# Nanobody mutations against a DUF2249 domain-containing protein

The target is a DUF2249 domain-containing protein from an unclassified Sulfurospirillum.

Target sequence: MSELKQEIKVEGATVAFYTYKENDFEVIEFDSSSCVPPEPMINAMLGLELLKHSQMKLVMINHRSPVGLYPKIAEHFQTKESVLADGRVKVEVFYKEGVSDKADLSDKSCNG

Starting nanobody, numbered sequentially along the chain: QVQLQESGGGLVQPGGSLRLSCAASGRTFNINLMSWFRQAPGKEREFVAVALKVRGLTFYADSVQGRFTVSRDDAKNTVYLQMNSLKPEDTAVYYCAIAIQVAPLVFDYYWGQGTQVTVSS

The two are predicted to dock like this:
Amino acid sequence: MSELKQEIKVEGATVAFYTYKENDFEVIEFDSSSCVPPEPMINAMLGLELLKHSQMKLVMINHRSPVGLYPKIAEHFQTKESVLADGRVKVEVFYKEGVSDKADLSDKSCNG
Amino acid sequence: QVQLQESGGGLVQPGGSLRLSCAASGRTFNINLMSWFRQAPGKEREFVAVALKVRGLTFYADSVQGRFTVSRDDAKNTVYLQMNSLKPEDTAVYYCAIAIQVAPLVFDYYWGQGTQVTVSS
Repeated sequence: MSELKQEIKVEGATVAFYTYKENDFEVIEFDSSSCVPPEPMINAMLGLELLKHSQMKLVMINHRSPVGLYPKIAEHFQTKESVLADGRVKVEVFYKEGVSDKADLSDKSCNG
Repeated sequence: QVQLQESGGGLVQPGGSLRLSCAASGRTFNINLMSWFRQAPGKEREFVAVALKVRGLTFYADSVQGRFTVSRDDAKNTVYLQMNSLKPEDTAVYYCAIAIQVAPLVFDYYWGQGTQVTVSS
């Protein structure tokens, strides 16, 4: 069953981005499998800016494991990597437990 | 056609600094990315730094973060790389590259000829 994906505009991106719902998550997805360095990293970092709370995740489709990305995001994000049927790599990026609470609060709303 | 010319390479002692420049000429409007790569002998070309047109964003390889600064001057179609605290492992040919947006999400890529940076006592 295919999910309805809605294209969204991401300023500075070099590929199209899509949003959809999957189970309890709002997903931001892009495919960098045809990109050259540093574009996969650029697009991933831009996509991570769109994650507003712990029920959102970034999905990156790439031609190989994005080993250069992992150390850049490890402070706040956890990742799950899998291999697709066509040999491409799928990386899911989530806020780390506890950090997602801080990210949710990083909206910087000081009501008072 | 687009031509890229790097300059500013040379020999420097460890801990020293160099500033590279790369000027783009020809059909150079809509330069989305201005990048630096490097290639040491016997190694693959690796990403060093990139300056995006959008919001002045910059990104760096981990190995140079905090030591190198990339900047761009769009009026001159020129990208710079300020390299501080240089180490012997920074020795490489440094290449400038640009991505020119020719349509929505469609880019043409161009590379310079390279400039040698050697960090040695």

Every structure and binding effect described here is computed, and none is measured.

## CDR3 and the base of CDR2

Round 1 combines p.Val50Leu, p.Phe107Gln and p.Tyr109Phe, and the prediction is far worse than for the starting design. In the starting nanobody, CDR2's Val50 rests on the target's Pro38 and Ile42, while in CDR3 Phe107 lies against target Thr14 and Tyr109 hydrogen-bonds to target Glu39. Phenylalanine cannot make that bond, but the variant has no reliable pose in which to examine the loss.

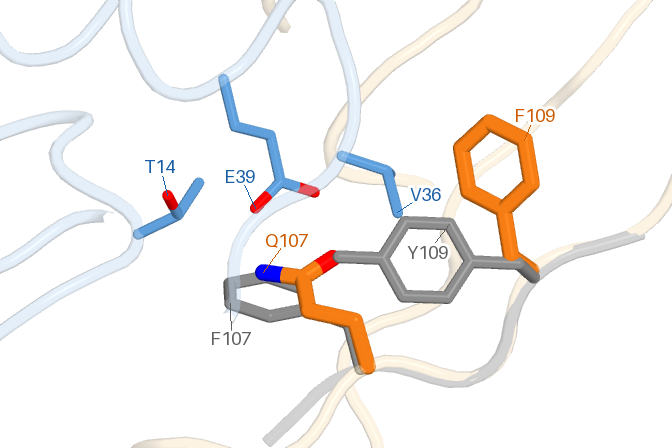
Mutations p.Phe107Gln and p.Tyr109Phe, overlaid on the earlier pose near target Thr14, Val36 and Glu39, with old side chains gray, new ones orange and target residues blue. In every panel, a dashed line is a polar contact in that particular model; the text goes by what most predictions agree on, which may be fewer bonds.

Round 2 takes p.Phe107Gln alone, and predicted affinity increases. Glutamine keeps the contact with target Thr14, and the nanobody's Tyr109 now also reaches target Val36. A flexible polar side chain may suit the threonine better than a ring does. This becomes the working design, and it points to the other two mutations as the trouble in round 1.

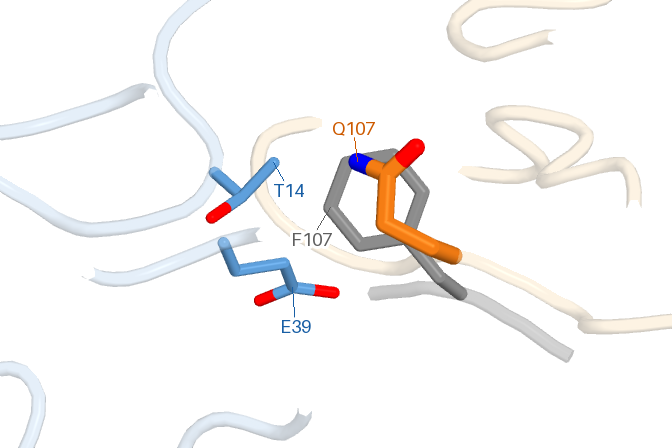
Mutation p.Phe107Gln with target Thr14 and Glu39.

With p.Val50Met, p.Leu52Val and p.Tyr109Met in round 3, affinity is expected to fall sharply. The binder's Val50 and Leu52 both cover target Ile42, and methionine lacks the hydroxyl that Tyr109 offers target Glu39. No dependable pose emerges to separate these effects.

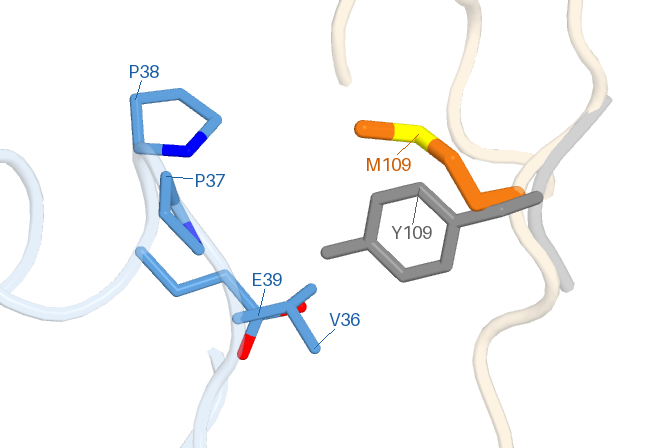
Mutation p.Tyr109Met, overlaid on the earlier pose beside target Val36, Pro37, Pro38 and Glu39.

The short version for round 4, p.Val50Tyr: much weaker predicted binding. Valine touches target Pro38 and Ile42, whereas tyrosine touches Pro38 and Met41. The nanobody shifts, its Asn32 gaining a hydrogen bond to the backbone of target Gly12 while its framework Phe47 loses Pro38 and Met41. In these surroundings the ring seems to displace its neighbours.

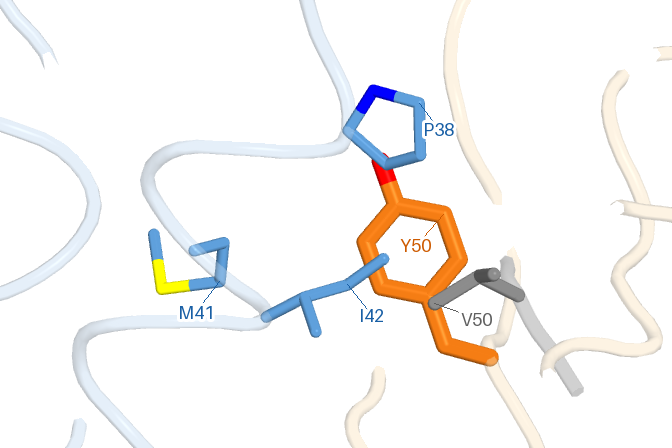
Mutation p.Val50Tyr with target Pro38, Met41 and Ile42.

Round 5 makes p.Val102Thr in CDR3, and modelled binding stays about level. Neither side chain holds a lasting contact with the target, which probably explains the indifference. The working design keeps valine.

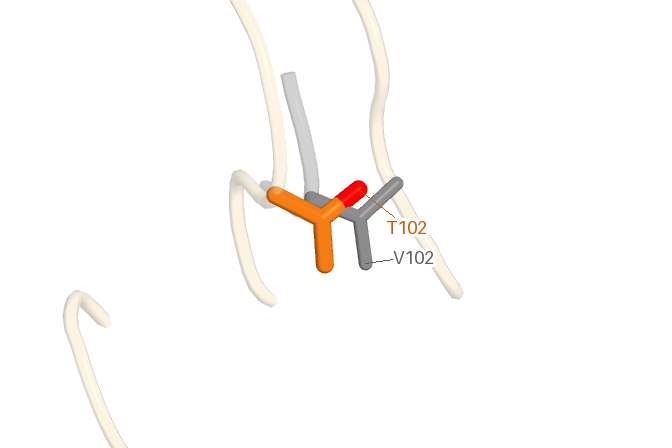
Mutation p.Val102Thr, with no target residue near enough to draw.

## The helical face from Met41 to Glu49

Round 6 pairs p.Leu52Val with p.Leu57Lys in CDR2, and the pair is predicted to be far worse than the working design. Leu57 only grazes target Leu46 and Glu49, while lysine forms a salt bridge to Glu49. Valine still touches target Ile42, but its shorter reach may cost more than the bridge returns.

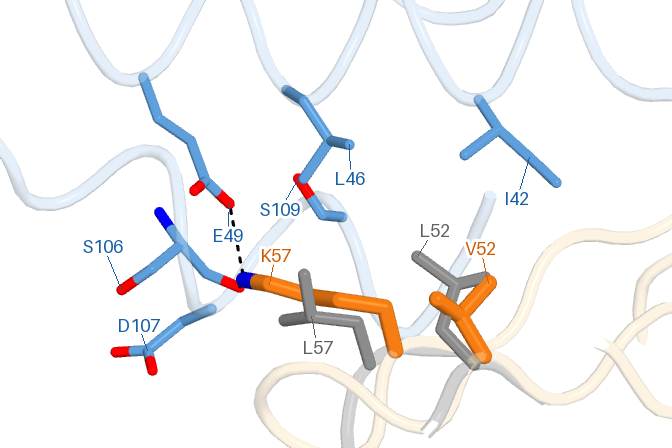
Mutations p.Leu57Lys and p.Leu52Val with target Ile42, Leu46 and Glu49.

In round 7, p.Asn32Asp, p.Leu52Phe and p.Phe59Val bring a steep drop in expected affinity. The variant cannot be placed with confidence. Beforehand, CDR1's Asn32 brushes target Gly12 and Thr14, Leu52 sits on target Ile42, and CDR2's Phe59 covers target Met41 and Met45. Valine would plausibly leave those methionines underpacked.

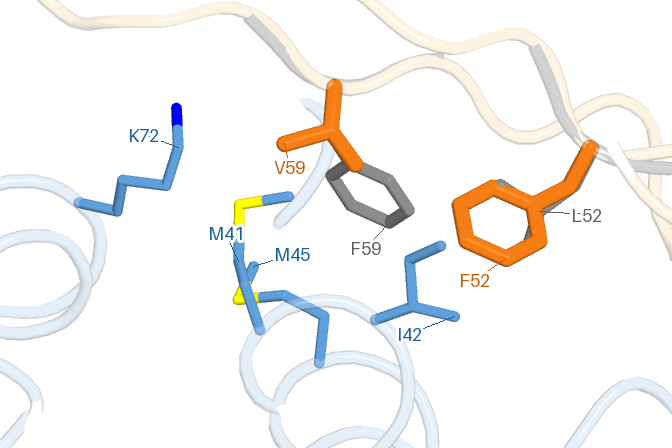
Mutations p.Phe59Val and p.Leu52Phe, overlaid on the earlier pose near target Met41, Ile42, Met45 and Lys72.

Given p.Ser35Tyr, p.Phe59Ile and p.Leu105Phe in round 8, binding is predicted to weaken greatly. CDR1's Ser35 hardly reaches target Pro38, while tyrosine packs against both Pro38 and Ile42. But Ile59 trades target Met45 for Ile42, and Phe105 in CDR3 keeps target Val15 and Ala16 while losing Thr14. The pose moves and the binder's Phe47, Asp62 and Tyr109 shed contacts, suggesting a poorer overall fit.

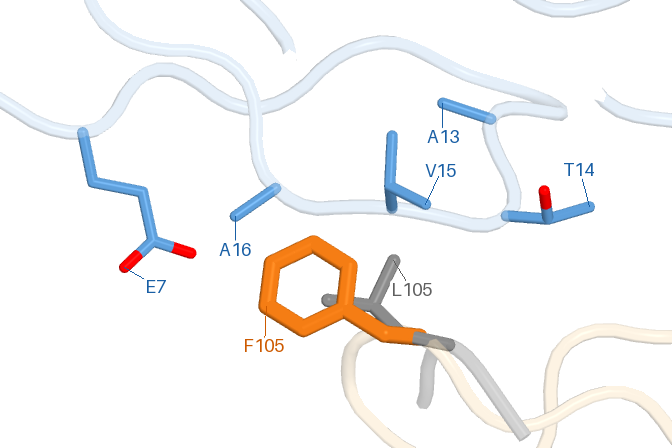
Mutation p.Leu105Phe with target Ala13, Thr14, Val15 and Ala16.

Round 9, p.Leu52Ile, comes down to weaker predicted binding. Both isomers touch target Ile42. The binder's Phe59 gains target Lys72, but Phe47 loses target Met41 and Tyr109 loses target Val36. I infer that shape matters here, since isoleucine branches closer to the backbone, as does the valine of round 6.

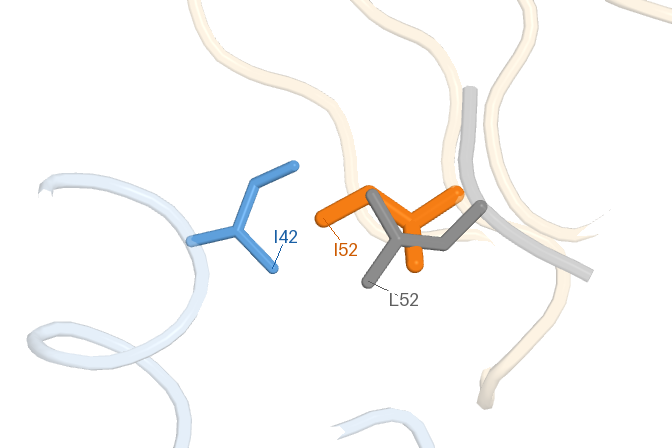
Mutation p.Leu52Ile with target Ile42.

After p.Ser35Arg and p.Phe59Ser in round 10, modelled binding moves far downward. There is no trustworthy pose. Arginine brings bulk and charge where serine skims target Pro38, and serine at 59 removes the ring covering target Met41 and Met45. Either could be responsible.

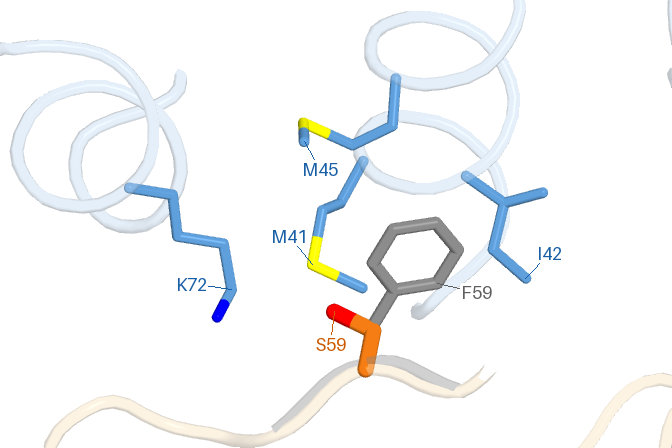
Mutation p.Phe59Ser, overlaid on the earlier pose near target Met41, Ile42, Met45 and Lys72.

## Glu49, Glu39 and the Glu11 to Ala16 loop

Round 11 tests p.Leu33Asn in CDR1 with p.Arg55Leu in CDR2, and the result is computed to be worse than the working design. Asn33 still meets target Ile42, though as a polar partner for a hydrocarbon. Leu55 merely leans on target Glu49, where arginine makes a salt bridge. The pose shifts, exchanging several contacts, and both mismatches may contribute.

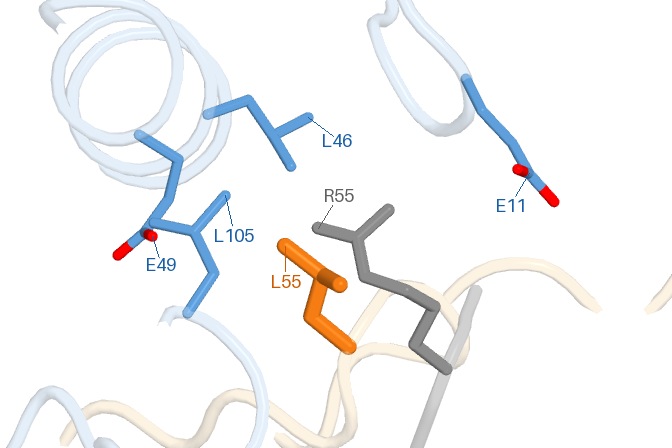
Mutation p.Arg55Leu with target Glu11, Leu46 and Glu49.

With round 12's p.Ser35Phe, p.Leu52Val and p.Arg55His, predicted affinity decreases greatly. No convincing pose results. The variant adds bulk near target Pro38, shortens the side chain on target Ile42, and replaces the partner of target Glu49 with a shorter, mostly neutral one.

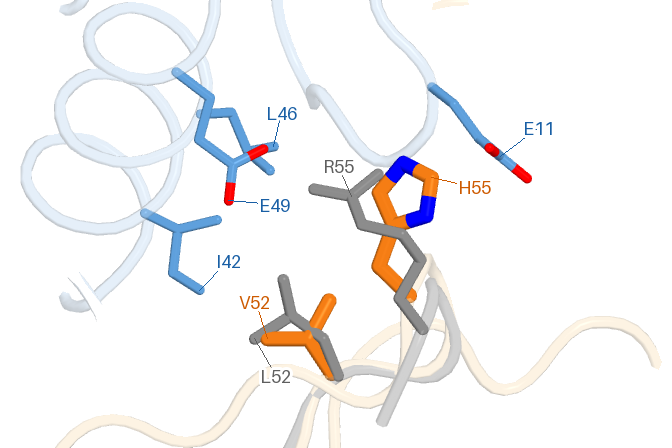
Mutations p.Arg55His and p.Leu52Val, overlaid on the earlier pose near target Glu11, Ile42, Leu46 and Glu49.

Should p.Val54Ile and p.Tyr109Val go in together, as in round 13, affinity is expected to fall a long way. CDR2's Val54 fits against target Glu11 and Gly12, and Tyr109 spans target Val36 and Glu39. Losing the tyrosine is the more drastic change, but the pose is too uncertain to confirm it as the cause.

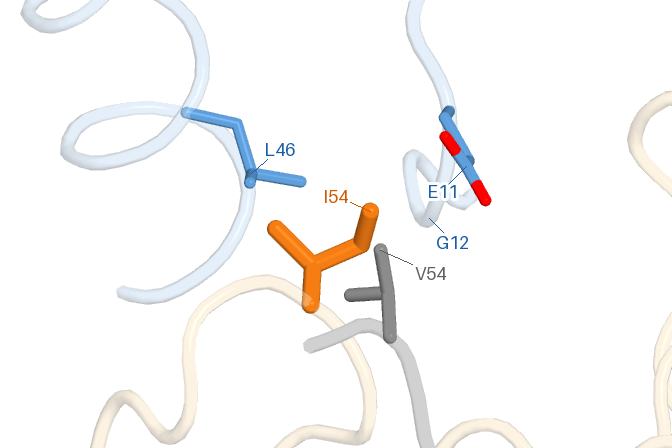
Mutation p.Val54Ile with target Glu11, Gly12 and Leu46.

For round 14, p.Val50Ile, p.Leu105Ile and p.Tyr109Phe, the upshot is much poorer computed binding. Again the placement is unreliable. The mutations reshape side chains on target Pro38 and Ile42 and along target Thr14 to Ala16, and remove the hydrogen bond to target Glu39. Every variant that drops Tyr109 fares badly, though always alongside other mutations.

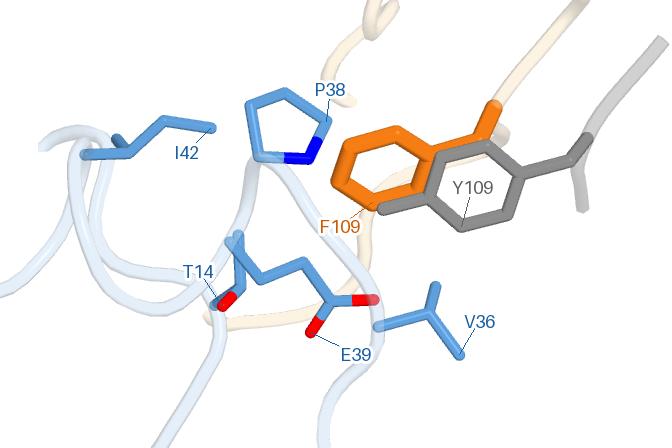
Mutation p.Tyr109Phe with target Thr14, Val36, Pro38, Glu39 and Ile42.

Round 15 introduces p.Leu57Arg, p.Phe59Tyr and p.Asp108Glu, and modelled binding moves upward. Arg57 turns a glancing contact into a salt bridge with target Glu49, this time with Leu52 intact. Tyr59 preserves the ring on target Met41 and Met45, and CDR3's position 108 makes no stable contact before or after. The bridge is a plausible reason, though it is not isolated. All three mutations enter the working design.

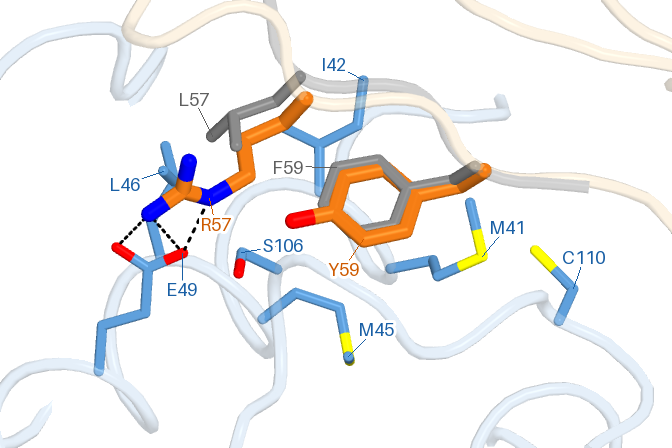
Mutations p.Phe59Tyr and p.Leu57Arg with target Met41, Met45, Leu46 and Glu49.

## Around Pro38 and Thr14

Round 16 combines p.Leu33Phe, p.Val50Trp and p.Gln107Leu, with a far worse prediction than the working design. Phe33 adds target Pro38 to its contact with Ile42, while Trp50 and Leu107 keep their predecessors' partners. The binder's Phe47 loses target Met41, and Arg55 loses a salt bridge to target Glu11. Tryptophan may be too bulky, but these contacts do not account for so large a drop.

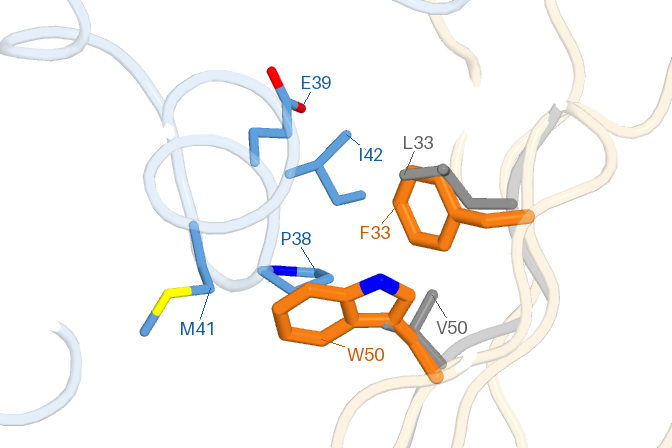
Mutations p.Val50Trp and p.Leu33Phe with target Pro38, Glu39, Met41 and Ile42.

In round 17, p.Leu33Tyr with p.Val50Tyr raises predicted affinity. Where leucine touches only target Ile42, Tyr33 also covers Pro38 and Glu39 and hydrogen-bonds to Glu39. Tyr50 adds target Met41 while keeping Pro38 and Ile42, and the binder's Tyr59 gains a hydrogen bond to the backbone of target Gly68. These gains apparently outweigh the losses, which include the two seen in round 16.

Tyr50 alone fares badly in round 4, so its value seems to depend on Tyr33, the round 15 mutations, or both. The two tyrosines join the working design.

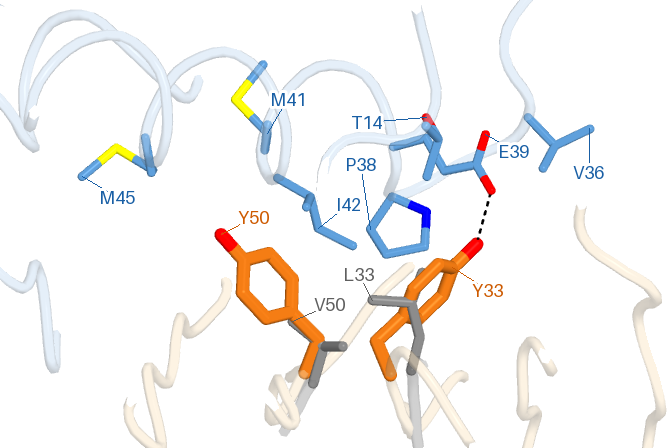
Mutations p.Leu33Tyr and p.Val50Tyr with target Pro38, Glu39, Met41 and Ile42.

With p.Tyr50Glu and p.Leu105His in round 18, affinity is expected to decrease sharply. The variant has no credible pose. Glutamate puts a charge on the nonpolar patch of target Pro38, Met41 and Ile42, and histidine replaces the leucine lying along target Thr14 to Ala16. Both plausibly spoil hydrophobic packing.

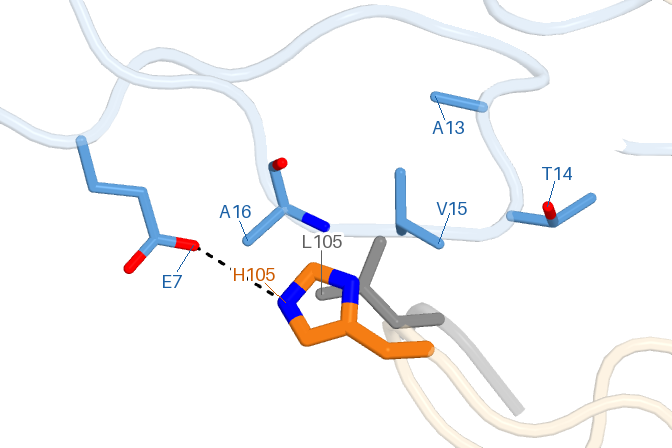
Mutation p.Leu105His with target Ala13, Thr14, Val15 and Ala16.

## The whole interface

The best design is that of round 17, carrying p.Leu33Tyr, p.Val50Tyr, p.Leu57Arg, p.Phe59Tyr, p.Phe107Gln and p.Asp108Glu. It is predicted to bind far better than the start, with a confidently modelled interface.

Its sequence: QVQLQESGGGLVQPGGSLRLSCAASGRTFNINYMSWFRQAPGKEREFVAYALKVRGRTYYADSVQGRFTVSRDDAKNTVYLQMNSLKPEDTAVYYCAIAIQVAPLVQEYYWGQGTQVTVSS

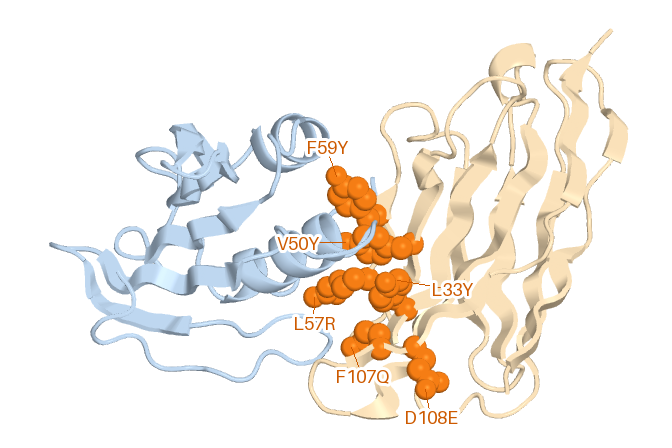
The final complex, with the target pale blue, the binder pale orange and side chains that differ from the start as orange spheres.

The predictions favor hydrophobic cover over the target's Pro38, Met41, Ile42 and Met45. The nanobody supplies it with tyrosines at 33, 50 and 59, leucine at 52, and framework Phe37 and Phe47. Along the target's Thr14 to Ala16 stretch, they favor leucine at 105 and glutamine at 107.

The charged residues around that patch call for complementary partners. Target Glu39 takes hydrogen bonds from Tyr33 and Tyr109, target Glu49 pairs with Arg55 and Arg57, and target Lys72 is held by framework Asp62, Gln65 and the backbone of Tyr60.

In the binder, the predictions argue against isoleucine or valine at 52 and against a lone tyrosine at 50 in its original surroundings. Less firmly, since these changes only come in combinations, they disfavor bulk at 35, charge at 50, and giving up Arg55, Leu105, Tyr109 or the ring at 59.